User: The target is an ASCH domain-containing protein from an Altiarchaeales archaeon.

Target sequence: MTEKRKRLNFRKKYGKKILEGKKTATIRLGRIEKYRVGDLVDIYAGDEKIATAVISKVKHLTFSQLTREDARKDGFKSKSELKRALKRIYKKDFKSDSEITQIEFFLDKSSNE

Starting nanobody, numbered sequentially along the chain: QVQLVETGGGLVQAGGSLRLSCAASGRNLNTLTYAWFRQAPGTEREFVALILSDGNTGYADSVKGRFVISRDNDKNMAYLQMNSLKSEDTAIYYCGAVRRPRGRSLRPAGAYDYWGQGTQVTVSS

Structure prediction before any mutation:
């Protein structure tokens, strides 16, 4: 049985940061278990596939446990900036003690077209 | 060129522990991704665990929480600590490695360019 290639979907505005290497991580609300270290995934910004990537880190934690370095990997200058972005996306479902899944990835060289 | 040699296999009772070692020799060994695979008779090699050059790890669901992969770049070693062993863990364990982890999934055995000869682990009940 052939498995479907997994996807990571992003808002269109993050596509440039991803392609430039300024965003190498993403935060998802909840415990997301379908992504595993070593998986190859398609990266979408909006409706467009912009790259492929290999998952390099999957961590389940609360937002309060993230560091400033985690925010920088996610493409933000500070943890406060990341928090505001998450609140805008998830609204009242997001709290500082909510369980989140941090996913880190690096772009595949063969997808640089 | 990279050579890999596994050691540490043996016979152990169910519930017991073993630690496998993978010694690497060659050039630019710190850039390697290491993985452990295992093969029981009549089956294909099964992914067990991987460790990236930056230390991030991944595991097969069947061993998560029981096995721990680690590496020592000063000694050019990768290790697999196997705890709470079950009869289902009986297999030949192989160390694999690759320099370029991009371009494909790292979970299939085909992702790896270098292999050791394997070490037998037998878990008795």
């Amino acid at each position: 049985m052939t498995e479907k290639r997994k996807r990571l979907n992003f808002r269109k505005k993050y596509g440039k940061k991803i392609l430039e290497g300024k965003k190498t991580a993403t935060i998802r609300l909840g415990r997301i278990e379908k992504y595993r270290v070593g998986d190859l995934v398609d990266i979408y910004a909006g409706d467009e596939k912009i790259a492929t990537a290999v998952i390099s880190k999957v961590k389940h934690l609360t937002f309060s446990q993230l560091t400033r370095e985690d925010a920088r990997k996610d493409g933000f200058k500070s943890k406060s900036e990341l928090k505001r972005a998450l609140k805008r996306i998830y609204k009242k479902d997001f709290k500082s003690d909510s369980e989140i899944t941090q996913i880190e990835f690096f772009l595949d060289k063969s997808s640089n077209e | 060129q990279v050579q890999l040699v596994e050691t540490g296999g043996g016979l152990v009772q169910a519930g017991g522990s073993l630690r496998l070692s993978c010694a690497a020799s060659g050039r630019n060994l710190n850039t390697l991704t290491y993985a452990w695979f295992r093969q029981a008779p009549g089956t294909e090699r099964e992914f067990v665990a991987l460790i990236l050059s930056d230390g991030n790890t991944g595991y097969a669901d069947s061993v998560k929480g029981r096995f721990v992969i680690s590496r020592d770049n000063d000694k050019n070693m990768a290790y697999l600590q196997m705890n709470s062993l079950k009869s289902e863990d009986t297999a030949i364990y192989y160390c694999g490695a690759v320099r370029r982890p991009r371009g494909r999934s790292l979970r299939p055995a085909g992702a790896y360019d270098y292999w050791g000869q394997g070490t037998q682990v037998t878990v008795s009940s």

No binder here has been made or tested, so all structures and binding effects are computed predictions.

The first design carries N56S and G58S in CDR2. Binder Asn56 hydrogen-bonds to the backbone of target Ser56 and rests against that residue and Lys57, while binder Gly58 grazes target Val37. How does predicted affinity respond?

Advisor: It drops sharply, and no reliable pose emerges. Serine may be too short to replace the asparagine, or may crowd the glycine's spot. The starting nanobody remains the template, the design on which new mutations are made.

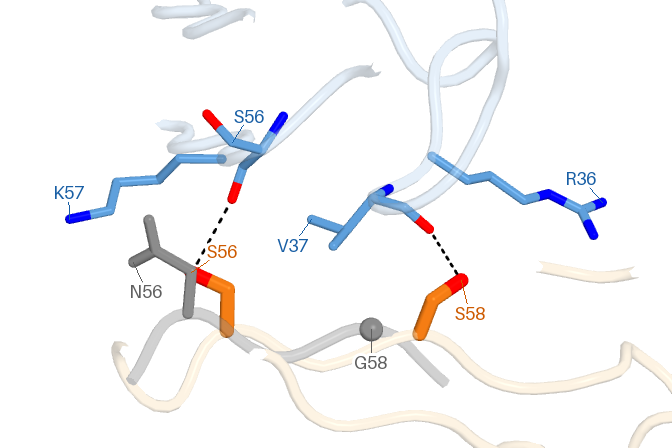
N56S and G58S near target Val37, Ser56 and Lys57, with old side chains gray, new ones orange and target residues blue. Each close-up shows one of several predicted models, with close polar atoms joined by dashes; the text goes by what most predictions agree on, which may be fewer bonds.

User: Binder Leu52, in CDR2, lies against target Val37 and Ser56. Could L52N cost some of the modelled grip?

Advisor: Yes, the predicted grip loosens, and the pose becomes uncertain. A polar amide is probably a poor substitute for leucine beside the hydrophobic valine.

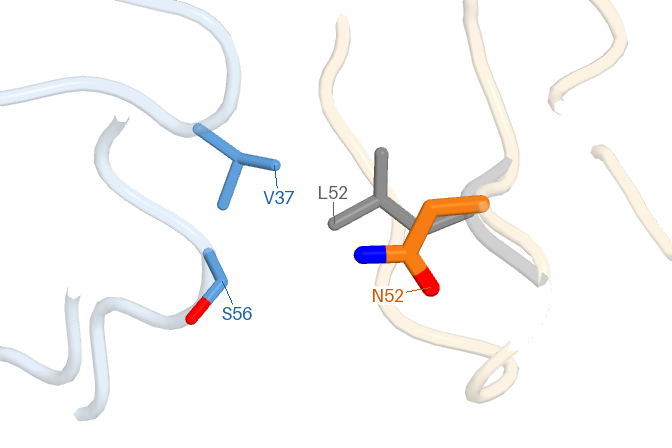
L52N laid onto the template's pose, beside target Val37 and Ser56.

User: In CDR3, binder Arg100 has no lasting target contact. Binder Leu106 sits against target Gly38 and Val54, with a backbone-to-backbone hydrogen bond to Gly38. Is the prediction weaker or stronger with R100K and L106D?

Advisor: Much weaker, with no dependable pose. Putting a charge against a nonpolar patch is a plausible cause, though the two mutations are not separated.

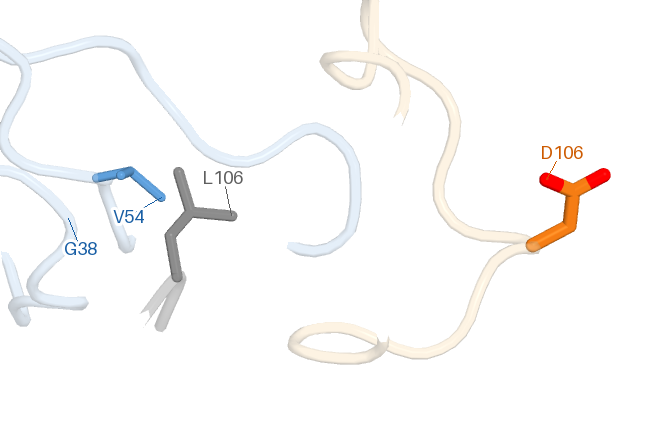
L106D laid onto the template's pose, by target Gly38 and Val54.

User: Binder Arg102, in CDR3, just brushes target Asp108. Rank R102D against the template: which is predicted to bind more strongly?

Advisor: The variant appears stronger and becomes the template. Asp102 brushes the same target aspartate, so the contacts do not explain the gain; charge pairing alone would have favored arginine.

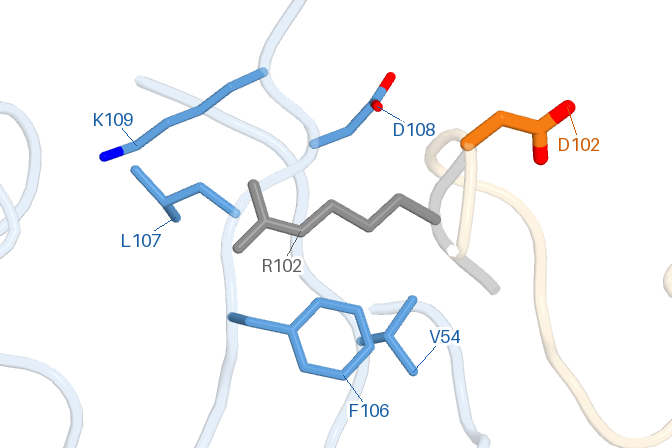
R102D near target Phe106, Leu107, Asp108 and Lys109.

User: Next come N56S and D102R, replacing the binder asparagine that bonds to target Ser56 and the aspartate that skims target Asp108. Is that a predicted upgrade?

Advisor: No, a large downgrade, and the binder has no settled pose. Restoring Arg102 undoes the previous gain, and the serine probably adds to the damage by losing asparagine's fit.

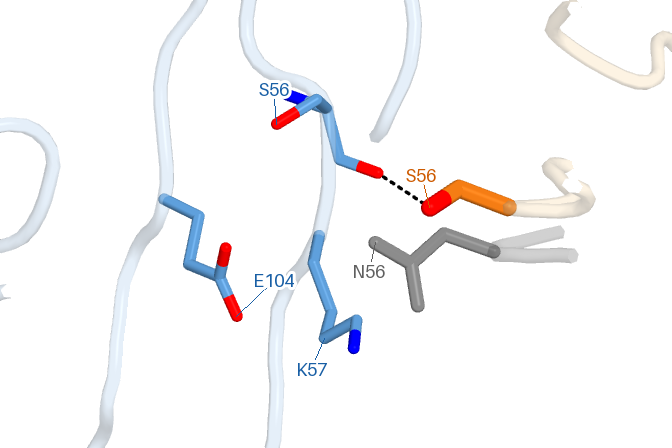
N56S near target Ser56, Lys57 and Glu104.

User: In CDR2, binder Leu50 leans on target Val37, while binder Asp54 makes no consistent contact. How should L50G with D54S rank in predicted binding?

Advisor: Far below the template, with no trustworthy placement. Glycine removes the hydrophobic side chain next to the valine, which could account for it, although D54S may contribute.

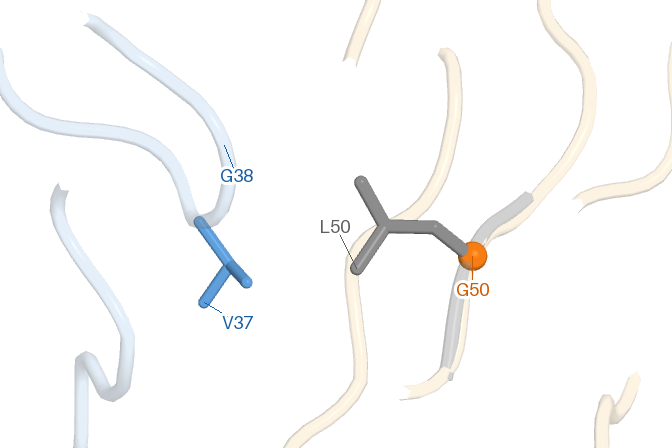
L50G laid onto the template's pose, by target Val37 and Gly38.

User: Binder Leu106 covers target Gly38 and Val54. Its CDR3 neighbor Arg107 forms a salt bridge with target Asp39, hydrogen-bonds to the Val37 backbone and lies against Arg36 despite their like charges. Evaluate the effect of L106F with R107Q on computed affinity.

Advisor: Computed affinity falls steeply, and the pose is unresolved. Glutamine cannot form a salt bridge, and phenylalanine may be too bulky for the leucine's place. Either could be responsible.

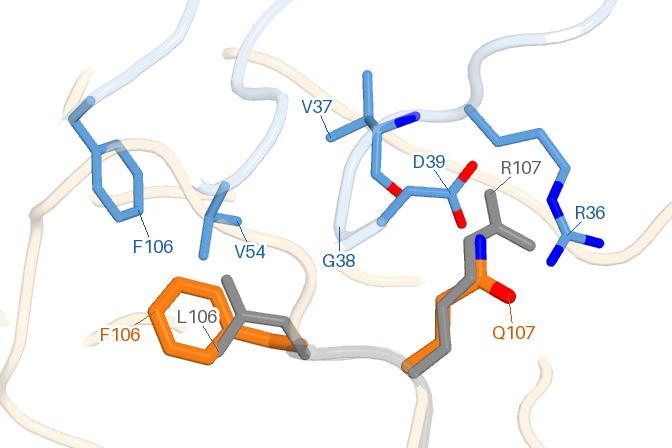
R107Q and L106F laid onto the template's pose, among target Arg36, Val37, Gly38, Asp39 and Val54.

User: Binder Gly58 lightly meets target Val37, and binder Leu106 nestles against target Gly38 and Val54. Could G58Y with L106S weaken the predicted hold?

Advisor: Yes, the predicted hold loosens greatly, leaving no convincing pose. Tyrosine may not fit where glycine sat, and serine gives up most of leucine's nonpolar surface.

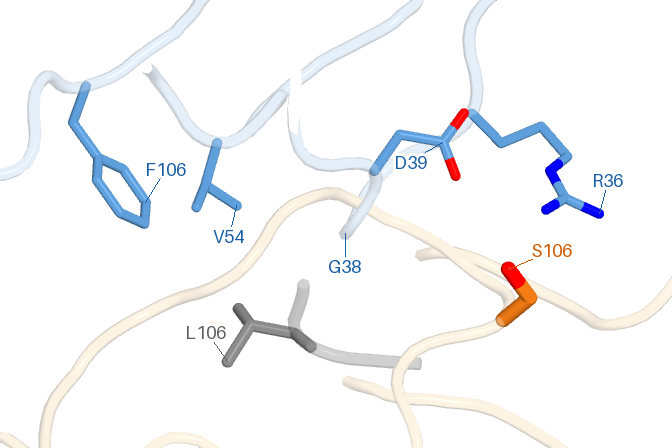
L106S laid onto the template's pose, near target Gly38 and Val54.

User: Binder Leu50 rests on target Val37, and binder Pro108, in CDR3, has no persistent contact. Weaker or stronger in the prediction: L50I with P108L?

Advisor: Stronger, and both mutations enter the template. Binder Ile50 only grazes target Val37 and Gly38, and binder Leu108 makes no stable contact, but binder Pro101 now also meets target Val54. CDR3 may settle a little differently, though neither mutation can be credited alone.

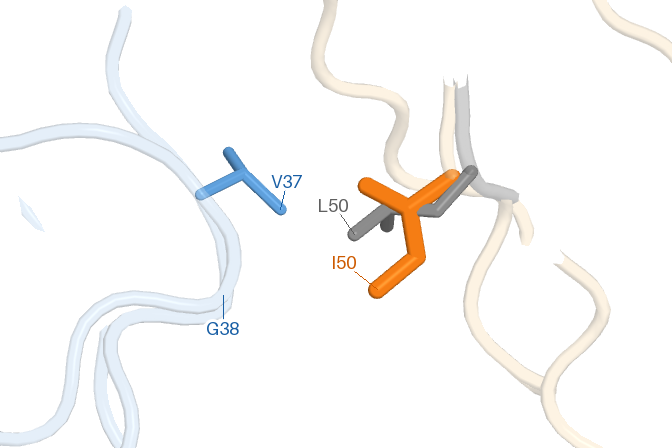
L50I beside target Val37 and Gly38.

User: Binder Ser53, in CDR2, has no regular contact with the target. Which is expected to bind more strongly, S53F or the template?

Advisor: Neither; they look equivalent, so the template keeps serine. The new ring lies against target Phe106, but an added aromatic contact need not improve predicted binding.

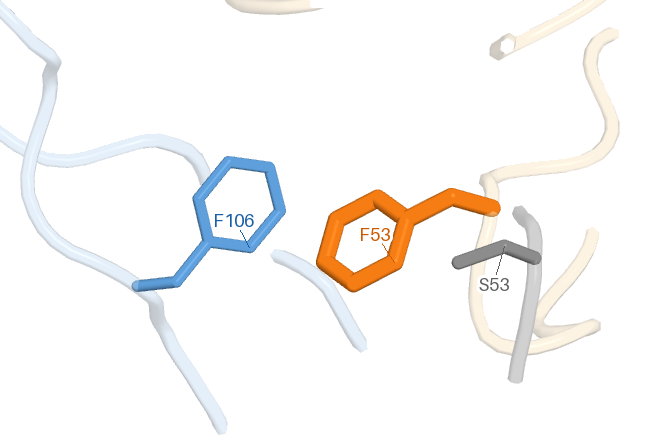
S53F beside target Phe106.

User: Binder Arg107 engages target Arg36, the Val37 backbone and Asp39. Is R107K an upgrade in modelled binding?

Advisor: No, a severe downgrade, with no reliable pose. Lysine keeps the positive charge, so charge alone seems insufficient. Arginine's longer reach and flat guanidinium group probably let it make the salt bridge and the backbone hydrogen bond together.

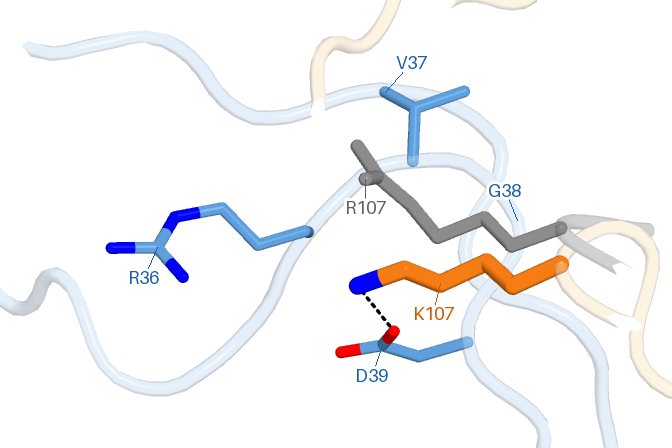
R107K near target Arg36, Val37, Gly38 and Asp39.

User: Binder Gly58 makes only glancing contact with target Val37. Where should G58R rank in predicted binding?

Advisor: Far below the template, and its placement is uncertain. The position may have little room for a side chain, or need glycine's backbone freedom. Either would fit the earlier losses with serine and tyrosine, though those had companion mutations.

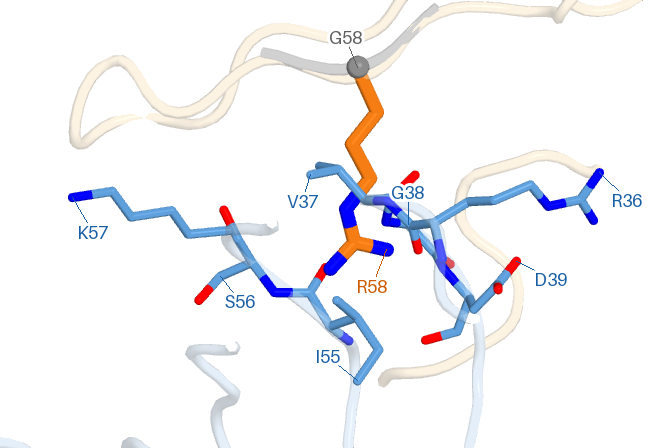
G58R laid onto the template's pose, near target Arg36, Val37, Ser56 and Lys57.

User: Binder Asn56 bonds to the backbone of target Ser56 and touches Lys57. What does N56T do to predicted affinity?

Advisor: Predicted affinity decreases greatly. Binder Thr56 sits against target Val37 and Lys57, but the hydrogen bond to target Ser56 is gone. That bond probably needs the reach and geometry of asparagine's amide, which serine also lacks.

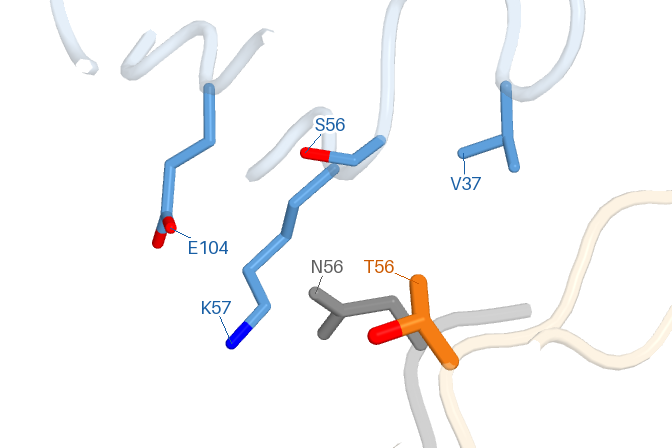
N56T among target Val37, Ser56 and Lys57.

User: Binder Thr57, in CDR2, skims target Val37. Could T57V cost any predicted grip?

Advisor: No, the predicted grip stays about as before, and the template keeps threonine. The similarly shaped valine makes the same faint contact, suggesting that the hydroxyl matters little.

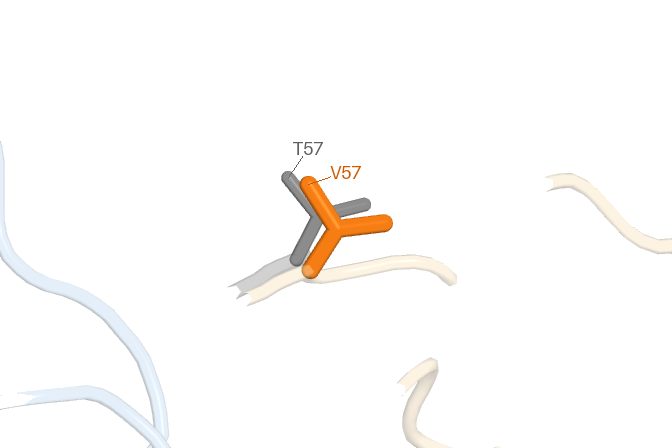
T57V, with no target residue close enough to be drawn.

User: Binder Asn56 hydrogen-bonds to the target's backbone at Ser56, and binder Ser105, in CDR3, does so at Gly38. Is predicted binding weaker or stronger with N56K and S105D?

Advisor: Far weaker, with no dependable pose. Lysine lacks the amide and brings a positive charge near target Lys57, while aspartate may be unwelcome near target Asp39. Their shares of the loss are unknown.

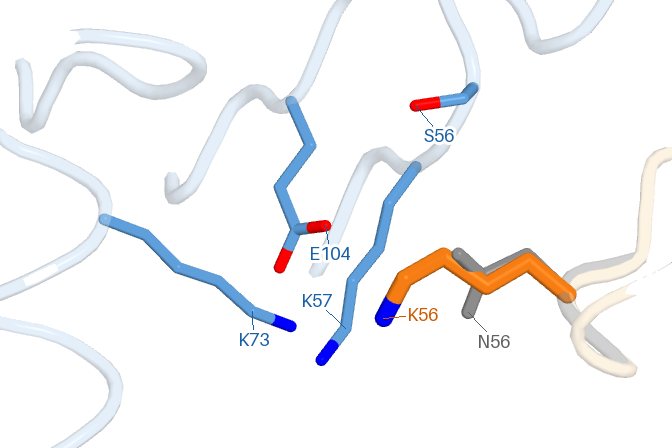
N56K laid onto the template's pose, near target Ser56, Lys57 and Glu104.

User: Binder Asp102 brushes target Asp108, and binder Ser105 bonds to the backbone of target Gly38. Rank D102M with S105A against the template for predicted binding.

Advisor: The variant appears stronger and becomes the template. Binder Met102 lightly touches target Val54, Phe106 and Leu107, and binder Ala105 grazes target Gly38 and Leu40. The serine's hydrogen bond is lost, as are binder Gly103's backbone bond to target Asp108 and binder Pro101's contact with target Val54. Nonpolar side chains may suit this largely hydrophobic patch enough to compensate, but the new contacts are faint and the credit cannot be divided.

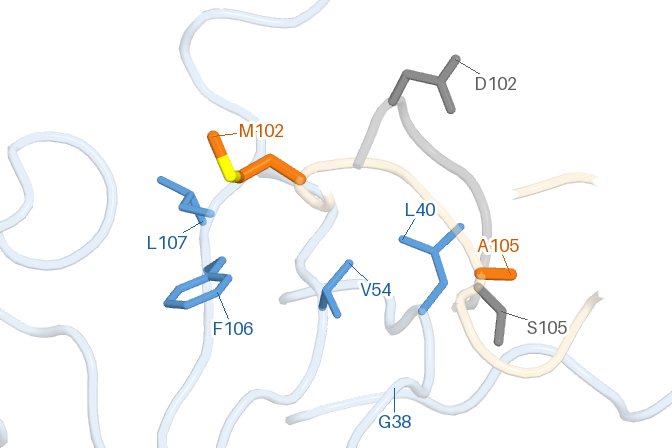
D102M and S105A, with the old binder laid onto the new pose, near target Gly38, Leu40, Val54, Phe106 and Leu107.

User: Binder Arg100 has no enduring contact, whereas binder Arg107 bridges to target Asp39 and meets Arg36 and Val37. Is R100Q with R107H a predicted upgrade?

Advisor: No, a major downgrade, without a settled pose. Histidine is shorter than arginine and mostly neutral, so it probably cannot keep those bonds. An effect of R100Q is not excluded.

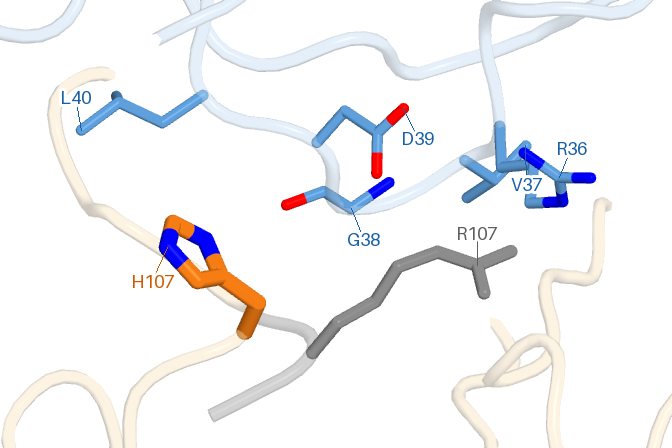
R107H near target Arg36, Val37, Gly38 and Asp39.

User: Binder Ser53 lacks a firm contact, and binder Arg107 bonds to target Val37 and Asp39. How should S53F with R107L rank in computed binding?

Advisor: Far below the template. Binder Phe53 again meets target Phe106, while binder Leu107 rests on target Gly38 and keeps none of arginine's bonds. S53F alone made little difference on an earlier template, so R107L is the likelier cause.

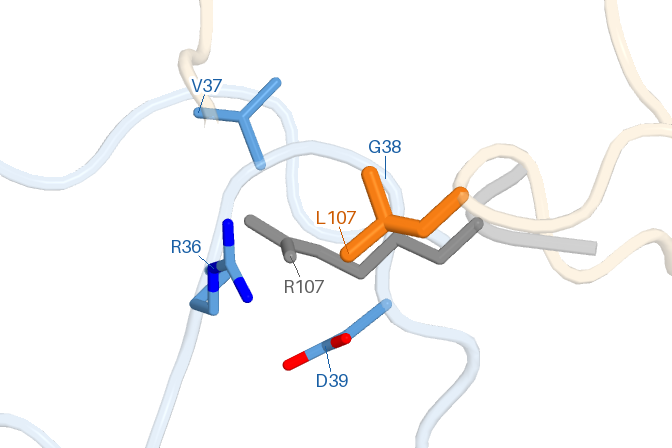
R107L beside target Arg36, Val37, Gly38 and Asp39.

User: Binder Ile50 grazes target Val37 and Gly38, and binder Arg107 pairs with target Asp39. Evaluate the effect of I50L with R107L on predicted affinity.

Advisor: Predicted affinity plunges, and no reliable pose is found. The starting nanobody accommodates Leu50, so the missing arginine is the stronger suspect. The template is unchanged.

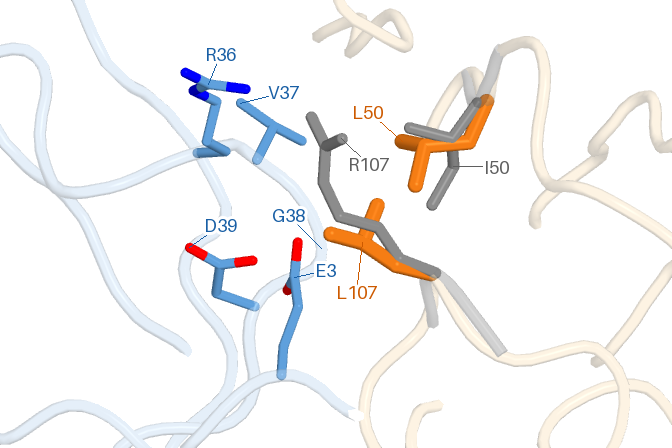
R107L and I50L laid onto the template's pose, near target Arg36, Val37, Gly38 and Asp39.

User: Which design comes out best overall, and what does this target want from a binder?

Advisor: The best carries L50I, R102M, S105A and P108L relative to the start. It is predicted to bind far better than the starting nanobody, with moderate confidence in the modelled interface.

Final sequence: QVQLVETGGGLVQAGGSLRLSCAASGRNLNTLTYAWFRQAPGTEREFVAIILSDGNTGYADSVKGRFVISRDNDKNMAYLQMNSLKSEDTAIYYCGAVRRPMGRALRLAGAYDYWGQGTQVTVSS

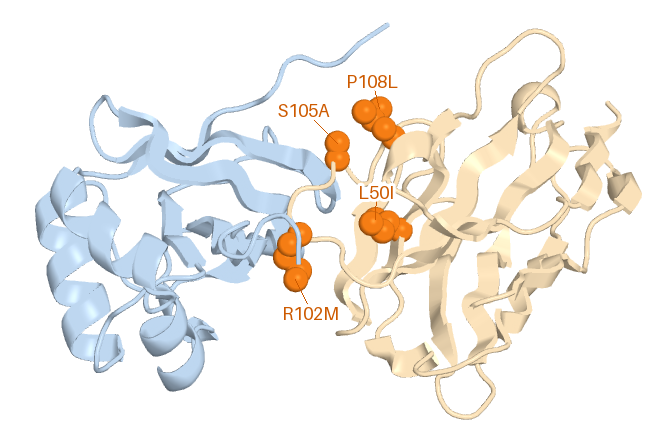
The final complex, with the target pale blue, the binder pale orange and side chains that differ from the start as orange spheres.

The predictions favor keeping two polar anchors on the binder. Arg107 reaches target Asp39 and the Val37 backbone, and Asn56 bonds to the backbone of target Ser56. Even the conservative mutations R107K and N56T bring large predicted losses.

Around these anchors, they favor nonpolar side chains. In the final model, binder Leu52 lies against target Ser56, binder Pro101 against target Phe106, and binder Leu106 against target Gly38 and Val54, with a backbone bond to Gly38. Every design replacing Leu106 fares badly, though each also carries a second mutation. Binder Asp61, in the framework, forms a salt bridge with target Arg36, but no mutation probes its importance.

The predicted gains come from positions that are peripheral or only lightly engaged in the final model: first aspartate at binder position 102, then Ile50 with Leu108, then Met102 with Ala105. Phenylalanine at binder position 53 and valine at 57 are tolerated without benefit. The predictions argue against replacing either anchor, adding a side chain at binder Gly58 or making binder Leu52 polar, and, less certainly, against altering binder Leu106 or stripping position 50 of its hydrophobic side chain.